The starting design is a nanobody modelled against uroporphyrinogen-III synthase from Methanosphaera. Its acidic CDR3 lies among several target arginines, with CDR1 alongside, while CDR2 and part of the framework cover a more hydrophobic surface. The structures and binding effects described here, however plausible, are computed rather than measured.

Target sequence: MTDFNNKKVVITRPIQRSEVLADLIKQNNGIPVIIPTLELKVVESDELRYITENIDEFDWIIFTSPSGVESFFNLYGEHEIPSKIAVIGVKTEEELKKHANNATMIPEKFTAEGLLEVFAEYDMKDKKVALPRTLSARKILPETLEKFGAKVYVAEAYKSAIPDDTTDILSLADDIINSNIDIITFTSPLTFTNLLDVIRNSDEDKYNQLLDALRENVVVASIGPITGAKIREHNITPIEPSRYTVIDMINSILSSI

Starting nanobody sequence: QVQLVESGGGLVQAGGSLRLSCAASGRTFSNFEMGWFRQAPGKERDIVAAISSDGDITYYADSVKGRFTISRDNAKNTVYLQMNSLKPEDTAVYYCNANYNKDDDDNDEESWGQGTQVTVSS

Here is the predicted structure of the unmutated complex.
């Protein structure tokens, strides 16, 4: 049966989003190498500050990411939240517990739809709901809660950005150029373009060597065709799955090596 | 999950054109990458075209590049596939796909339509 046979597989996702992919690589006898080219940065928005200063007026607070929990407590401090607390899943619950708070609700399915299935059984009419998250997140959760009659307060709590410390990215480029990386994965256009931008801004000759190595020396995988389109702009041919999941990306790599 | 309904398939002569439409439920359509896939009898489902959530990035399979155009109208929650210069080898069931996989959100979601038959006669 095909497996990674101890090959090094680079993950470029934010550290907070890398565990599932790392576990899949390990389960297939690969060596995950996590070098984020995006990081999730805490944001102290005016809306988040309003929520923290007025949390006792909220019936619910919903956390859909560990980053939302972290950002909330950076402003709120290490106090008990008086509101009922929903978390999307176990990773977010673990982060909440670090701040000595416990979830009132966690859904069976760790998705926005799973949260909504539970809230559909509640009387949400005129309930005030705080929702710290990234602004790029799906709107199904706030929109459906509003259809249930809730008053939803969305606050930017984090966003994705280029990492402040690029040391590991610079070392990754050297490793790719020197054929010390077998496989690199990209799960969004920014995970790829940030790698290139960091290297180009540092050393133009190394940037050209990196492109040559990505074309010839390393297996490049993308999660789907939009990320793949960005990669192809540089004459690099990525492996792409027929379905845009990390599981299917891994399976497509395994089928190709 | 977002619900997807394809339309616009049918029988067309080689060299002809068809426009496929895929209507999506809900206001969350604008968050999704959208795609068209096709499956010919006895073959695996292959990607045809894809478009980013804001429409800025498109992808086309080599076999359709220059002949097919993907577009989206976020106000109508609809993605389109304009298929020109159709060939018999374009005969397949065409599926609309919506995909949400963001680096800053733990929620992945994928949805498929039921498919619409396109038949290109010689």
């Amino acid at each position: 049966m095909t497996d990674f046979n101890n090959k090094k597989v680079v993950i470029t996702r934010p550290i907070q989003r890398s565990e599932v992919l790392a576990d899949l690589i390990k389960q297939n006898n690969g060596i995950p190498v996590i070098i984020p080219t995006l990081e999730l940065k805490v944001v102290e928005s005016d809306e988040l500050r309003y929520i923290t200063e007025n949390i006792d007026e909220f019936d619910w607070i919903i956390f859909t990411s560990p980053s939302g929990v972290e950002s909330f407590f950076n402003l709120y401090g290490e106090h008990e939240i008086p509101s009922k607390i929903a978390v999307i899943g176990v990773k977010t619950e673990e982060e909440l517990k670090k701040h000595a708070n416990n979830a009132t609700m966690i859904p069976e399915k760790f998705t926005a739809e799973g949260l909504l299935e539970v809230f559909a059984e509640y009387d949400m009419k005129d309930k005030k709901v705080a929702l710290p998250r990234t602004l790029s997140a799906r709107k199904i959760l706030p929109e459906t809660l509003e259809k249930f009659g809730a008053k939803v307060y969305v606050a930017e709590a984090y966003k994705s950005a280029i990492p402040d410390d690029t040391t590991d990215i610079l070392s990754l480029a050297d490793d790719i150029i020197n054929s010390n990386i077998d496989i690199i994965t990209f799960t969004s256009p920014l995970t790829f373009t940030n790698l290139l931008d960091v290297i180009r801004n540092s050393d133009e000759d190394k940037y050209n060597q990196l492109l040559d190595a990505l074309r010839e020396n390393v297996v490049v995988a993308s999660i789907g065709p939009i990320t793949g389109a960005k990669i192809r702009e540089h004459n690099i041919t990525p492996i792409e799955p027929s379905r845009y999941t990390v599981i299917d990306m891994i399976n497509s790599i395994l089928s190709s090596i | 999950q977002v619900q997807l309904v394809e339309s616009g398939g049918g029988l067309v002569q080689a060299g002809g054109s068809l426009r496929l439409s895929c209507a999506a439920s809900g206001r969350t359509f604008s968050n999704f990458e959208m795609g068209w896939f096709r499956q010919a009898p006895g073959k695996e489902r292959d990607i045809v075209a894809a478009i980013s959530s804001d429409g800025d990035i498109t992808y086309y399979a080599d076999s359709v590049k220059g002949r097919f155009t993907i577009s989206r109208d976020n106000a109508k929650n609809t993605v389109y596939l304009q298929m020109n210069s159709l060939k018999p080898e374009d005969t397949a069931v065409y599926y609309c796909n919506a995909n949400y996989n963001k680096d800053d959100d733990d929620n992945d979601e994928e949805s498929w339509g039921q498919g619409t038959q396109v038949t290109v006669s010689s």

Residues are numbered sequentially along each chain, not by an antibody scheme. Each variant is compared with its parent, the best design so far.

Binding by the N31D+E33D variant is predicted to surpass that of the starting design. In CDR1, Asn31 touches target Arg138 and hydrogen-bonds to the backbone of target Ala137, whereas Asp31 bonds to the backbone of target Lys139. A negative charge probably suits this basic stretch. Asp33, like the longer glutamate, rests against target Ile226. Their separate contributions are unknown, and both mutations carry forward.

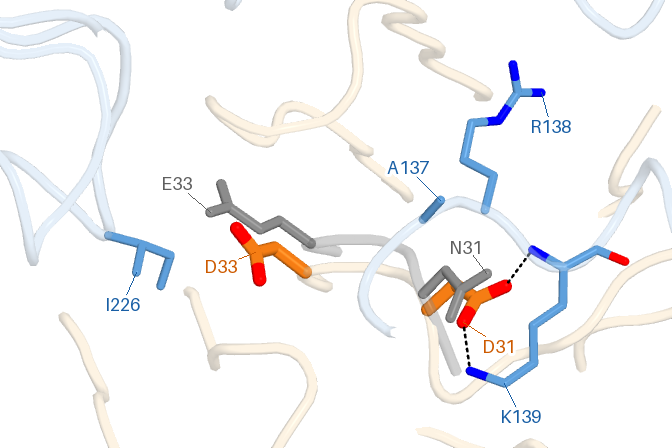
N31D+E33D with target Ala137, Arg138, Lys139 and Ile226, showing old side chains in gray, new ones in orange and target residues in blue. Only one of the repeated predictions is pictured each time, with dashes for its possible hydrogen bonds; the text follows the consensus of the predictions, so the two can differ.

For Y100W+E109Y, both in CDR3, predicted binding holds roughly steady. Trp100 keeps the tyrosine's contact with target Arg138 and adds target Ala137. Tyr109 removes the glutamate's likely repulsion from target Glu113, but also its salt bridge to Arg138, and binder Asp104 loses target Thr134. Gains and losses may cancel, and the parent stays.

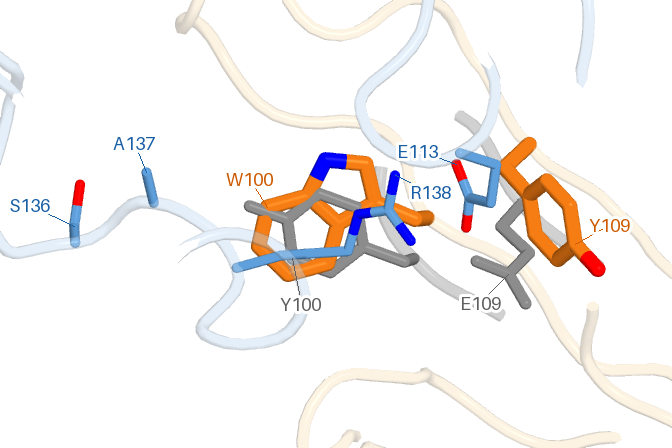
Y100W+E109Y with target Glu113, Ser136, Ala137 and Arg138.

The CDR3 combination N97D+N99F+N107S+E109Y greatly improves predicted binding. Asn99 reaches only target Tyr244, while Phe99 also lies against target Pro225 and Ile226, a nonpolar patch well suited to an aromatic ring. Positions 97 and 107 only graze the target before and after, and Tyr109 makes no consistent contact. Framework Arg45 gains a hydrogen bond to the backbone of target Ser242. Phe99 is the likeliest contributor, although it is not isolated. This variant becomes the parent.

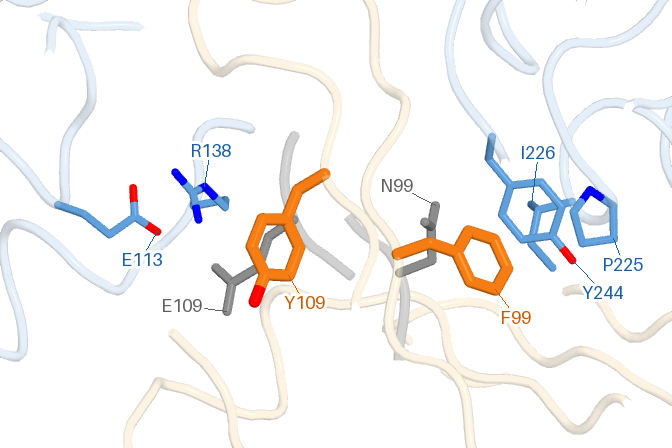
N99F+E109Y with target Glu113, Arg138, Pro225, Ile226 and Tyr244.

Binding by the D97N+F99N+Y100L+D106G variant is expected to trail far behind that of the parent. Within CDR3, Asn99 gives up target Pro225 and Ile226, and Gly106 forfeits the aspartate's salt bridges to target Arg133 and Arg138. Leu100 still touches Arg138, and position 97 remains marginal. Losing hydrophobic and charged contacts together plausibly explains the drop, and the parent is retained.

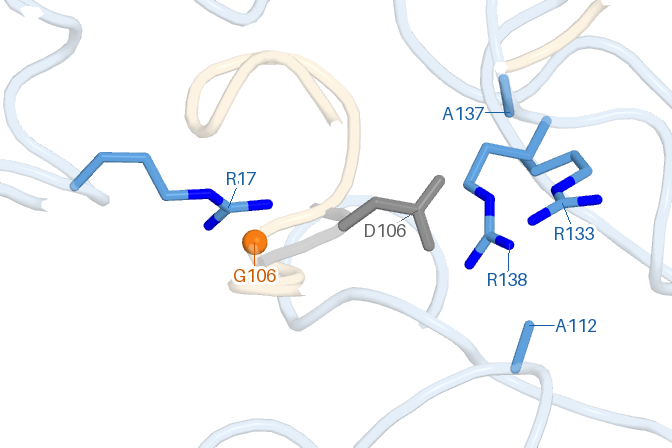
D106G with target Arg17, Ala112, Arg133, Ala137 and Arg138.

With S52M+I57Y+Y59W+E110S, modelled binding is about the same. In CDR2, Met52 remains against target Ile226, Tyr57 adds target Ala229 and a hydrogen bond to target Glu233, and Trp59 trades target Pro225 for Ala229. Binder Ile47 and Ala50 also lose Pro225, so the larger side chains seem merely to redistribute contact. In CDR3, Ser110 preserves the glutamate's bond to the backbone of target Tyr244. None of these mutations is kept.

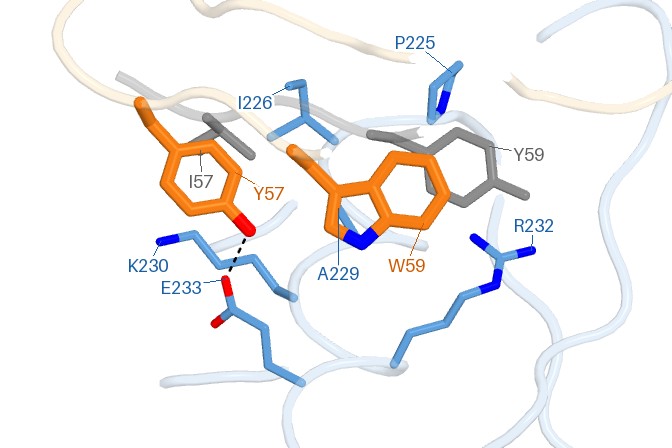
I57Y+Y59W with target Pro225, Ile226, Ala229, Lys230, Arg232 and Glu233.

D97V+N101H, in CDR3, severely impairs predicted binding. Val97 loses the aspartate's faint contact with target Tyr244, while His101 retains the asparagine's contact with target Ile223 and its bond to the Tyr244 backbone. These local changes do not explain so large a fall. Elsewhere, binder Arg45 loses its bond to target Ser242 and binder Asp106 its salt bridge to target Arg138, suggesting a wider shift. The parent stays.

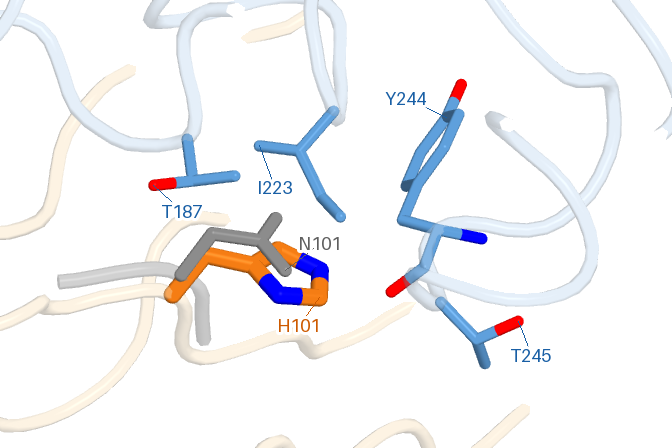
N101H with target Thr187, Ile223, Tyr244 and Thr245.

Computed binding by the D105G variant resembles that of the parent. This CDR3 aspartate touches target Ser65 and hydrogen-bonds to target Tyr158. Glycine loses both interactions but keeps the bond from its own backbone to target Arg17. The side chain appears dispensable in this parent, though its removal brings no gain and is not adopted.

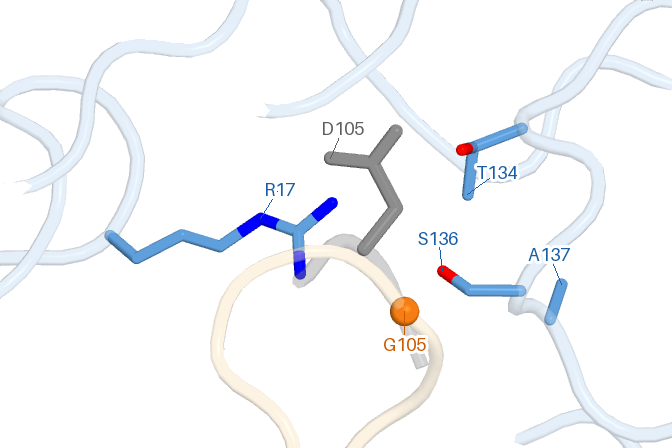
D105G with target Arg17, Thr134, Ser136 and Ala137, the old binder superposed on the new pose.

For F32Y, in CDR1, predicted binding improves. Phe32 only brushes target Arg138, whereas Tyr32 lies against it and forms a hydrogen bond. The added hydroxyl probably helps secure the ring beside the arginine. Binder Asp104 and Ser107 also gain contact with target Thr134 and Thr111, respectively. This variant becomes the parent.

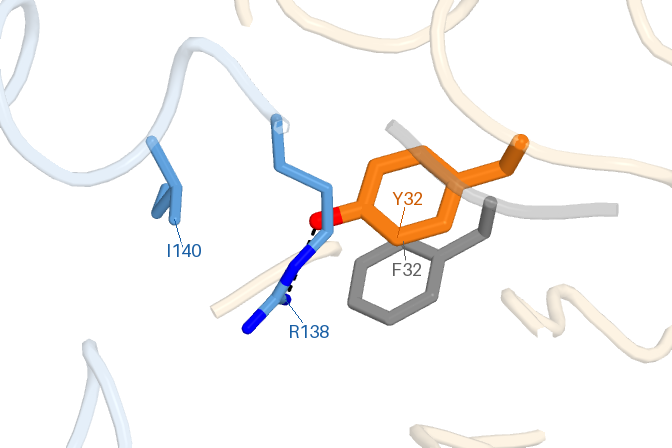
F32Y with target Arg138 and Ile140.

The CDR3 reversion F99N+Y109E sharply weakens modelled binding. Asn99 again loses target Pro225 and Ile226. Tyr109, which in this parent rests against target Glu113 and Arg138, gives way to a glutamate that pairs with the arginine but sits near the like charge of Glu113. Since E109Y made little difference alongside Y100W, the loss of Phe99 is the more likely cause. The parent is retained.

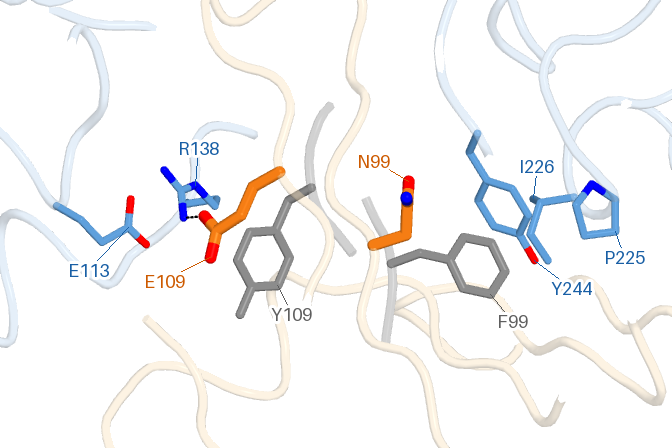
F99N+Y109E with target Glu113, Arg138, Pro225, Ile226 and Tyr244.

Binding by the Y32R+D104R+D105L+S107V variant is predicted to fall far short of that of the parent, and no reliable pose emerges. In the parent, Tyr32 hydrogen-bonds to target Arg138, Asp104 to target Ser136 and Ser107 to the backbone of target Phe110, while Asp105 now forms salt bridges with target Arg17 and Arg133. Removing acids and adding arginines probably sets up repulsion from this basic surface, though no single mutation can be blamed. The variant is discarded.

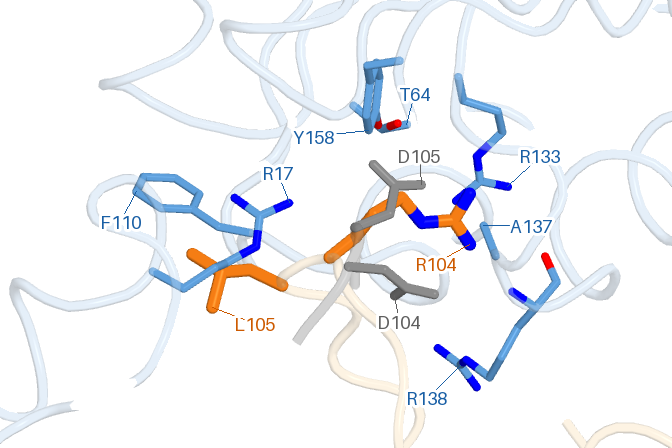
D104R+D105L with target Arg17, Thr64, Phe110, Arg133, Ala137, Arg138 and Tyr158, the variant overlaid on the earlier design's pose.

With F99V+N101M, in CDR3, expected binding deteriorates markedly. Val99 touches target Tyr244 but not Pro225 or Ile226, suggesting that a small hydrophobic side chain cannot replace the ring. Met101 contacts target Ile223 and Tyr244 but lacks the asparagine's hydrogen bond to the Tyr244 backbone. Binder Arg45 also loses target Ser242 and Arg243. The parent stays.

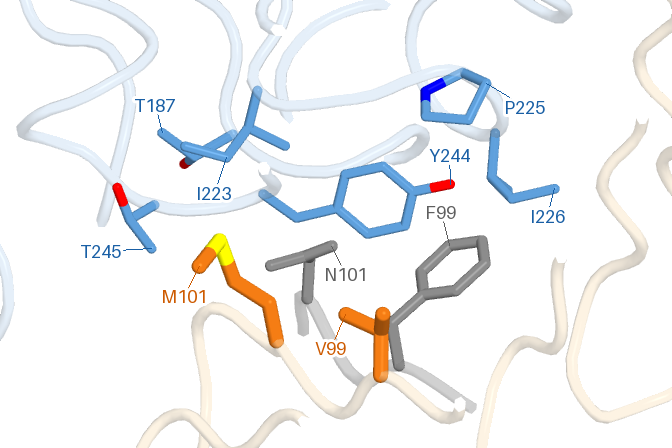
F99V+N101M with target Thr187, Ile223, Pro225, Ile226, Tyr244 and Thr245.

I57L, in CDR2, scarcely moves predicted binding. Leucine keeps the isoleucine's contact with target Lys230 and exchanges target Ile226 for Glu233, while binder Ala50 picks up Ile226. The position appears tolerant, and Ile57 is retained.

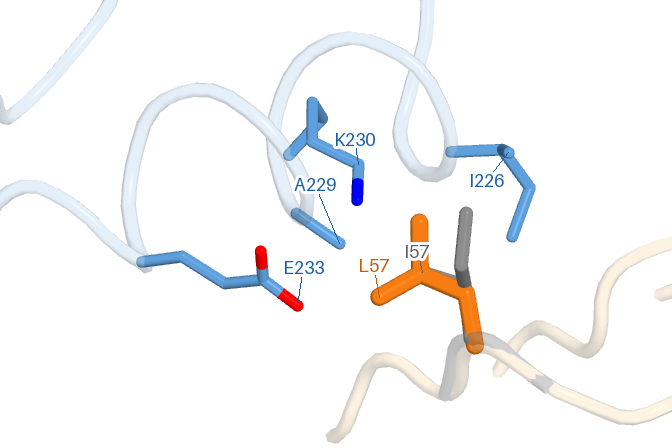
I57L with target Ile226, Ala229, Lys230 and Glu233.

Binding by the Y32Q variant is predicted to lag far behind that of the parent, and the complex cannot be modelled with confidence. Glutamine can form hydrogen bonds but lacks the flat ring that Tyr32 presents to target Arg138. Because earlier parents accommodate phenylalanine here, the ring appears to be the main requirement in CDR1, with the hydroxyl an added benefit. Tyr32 stays.

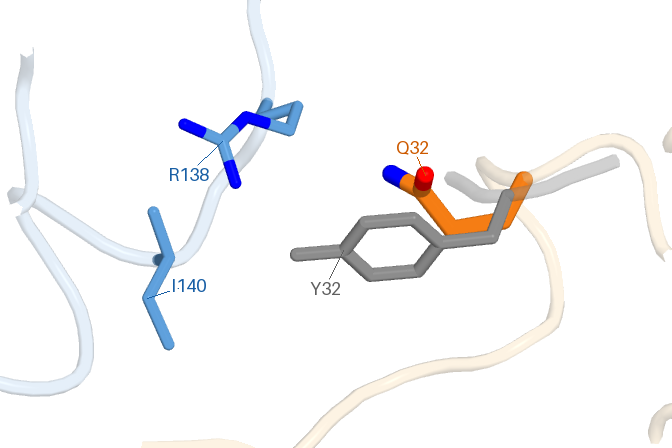
Y32Q with target Arg138 and Ile140, the variant overlaid on the earlier design's pose.

For D31N+F99N+Y100L+K102Q, predicted binding drops steeply, again without a dependable pose. The mutations remove the charge with which Asp31 pairs with target Lys139, the Phe99 ring, and the tyrosine at position 100, which hydrogen-bonds to the backbone of target Ser136. Lys102 has only a fleeting contact with target Ser188 to lose. Weakening CDR1 and CDR3 together probably accounts for the result, and the parent is retained.

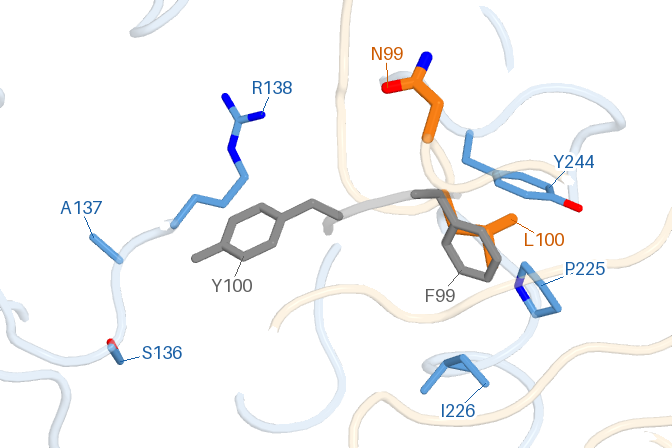
F99N+Y100L with target Ser136, Ala137, Arg138, Pro225, Ile226 and Tyr244, the variant overlaid on the earlier design's pose.

The best design overall carries N31D+F32Y+E33D+N97D+N99F+N107S+E109Y. Its interface is modelled with confidence, and its predicted binding far exceeds that of the starting design.

Final nanobody sequence: QVQLVESGGGLVQAGGSLRLSCAASGRTFSDYDMGWFRQAPGKERDIVAAISSDGDITYYADSVKGRFTISRDNAKNTVYLQMNSLKPEDTAVYYCDAFYNKDDDDSDYESWGQGTQVTVSS

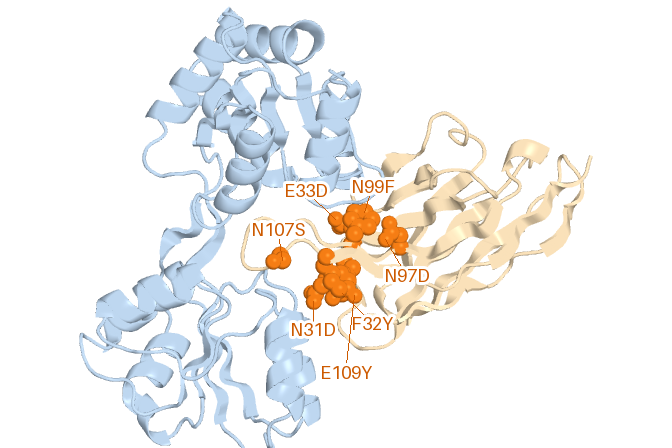
The whole final complex, with the target in pale blue, the binder in pale orange and side chains that differ from the start as orange spheres.

The predictions favor aromatic side chains at two binder positions: tyrosine at 32, against target Arg138, and phenylalanine at 99, spanning target Pro225, Ile226 and Tyr244. The evidence for Tyr32 comes from single mutations, and that for Phe99 only from combinations. They also favor acids facing the target's basic residues, with Asp31 at Lys139 and Asp106 at Arg138. Binder Asp103, never varied, bonds to target Arg13, Thr187 and Ser188, and binder Asn101 is best left bonding to the target Tyr244 backbone. The CDR2 positions tested and position 105 allow some latitude. The changes to avoid are losing either ring, placing positive charge near the target's arginines and, less certainly, replacing Asp97 or Asn101.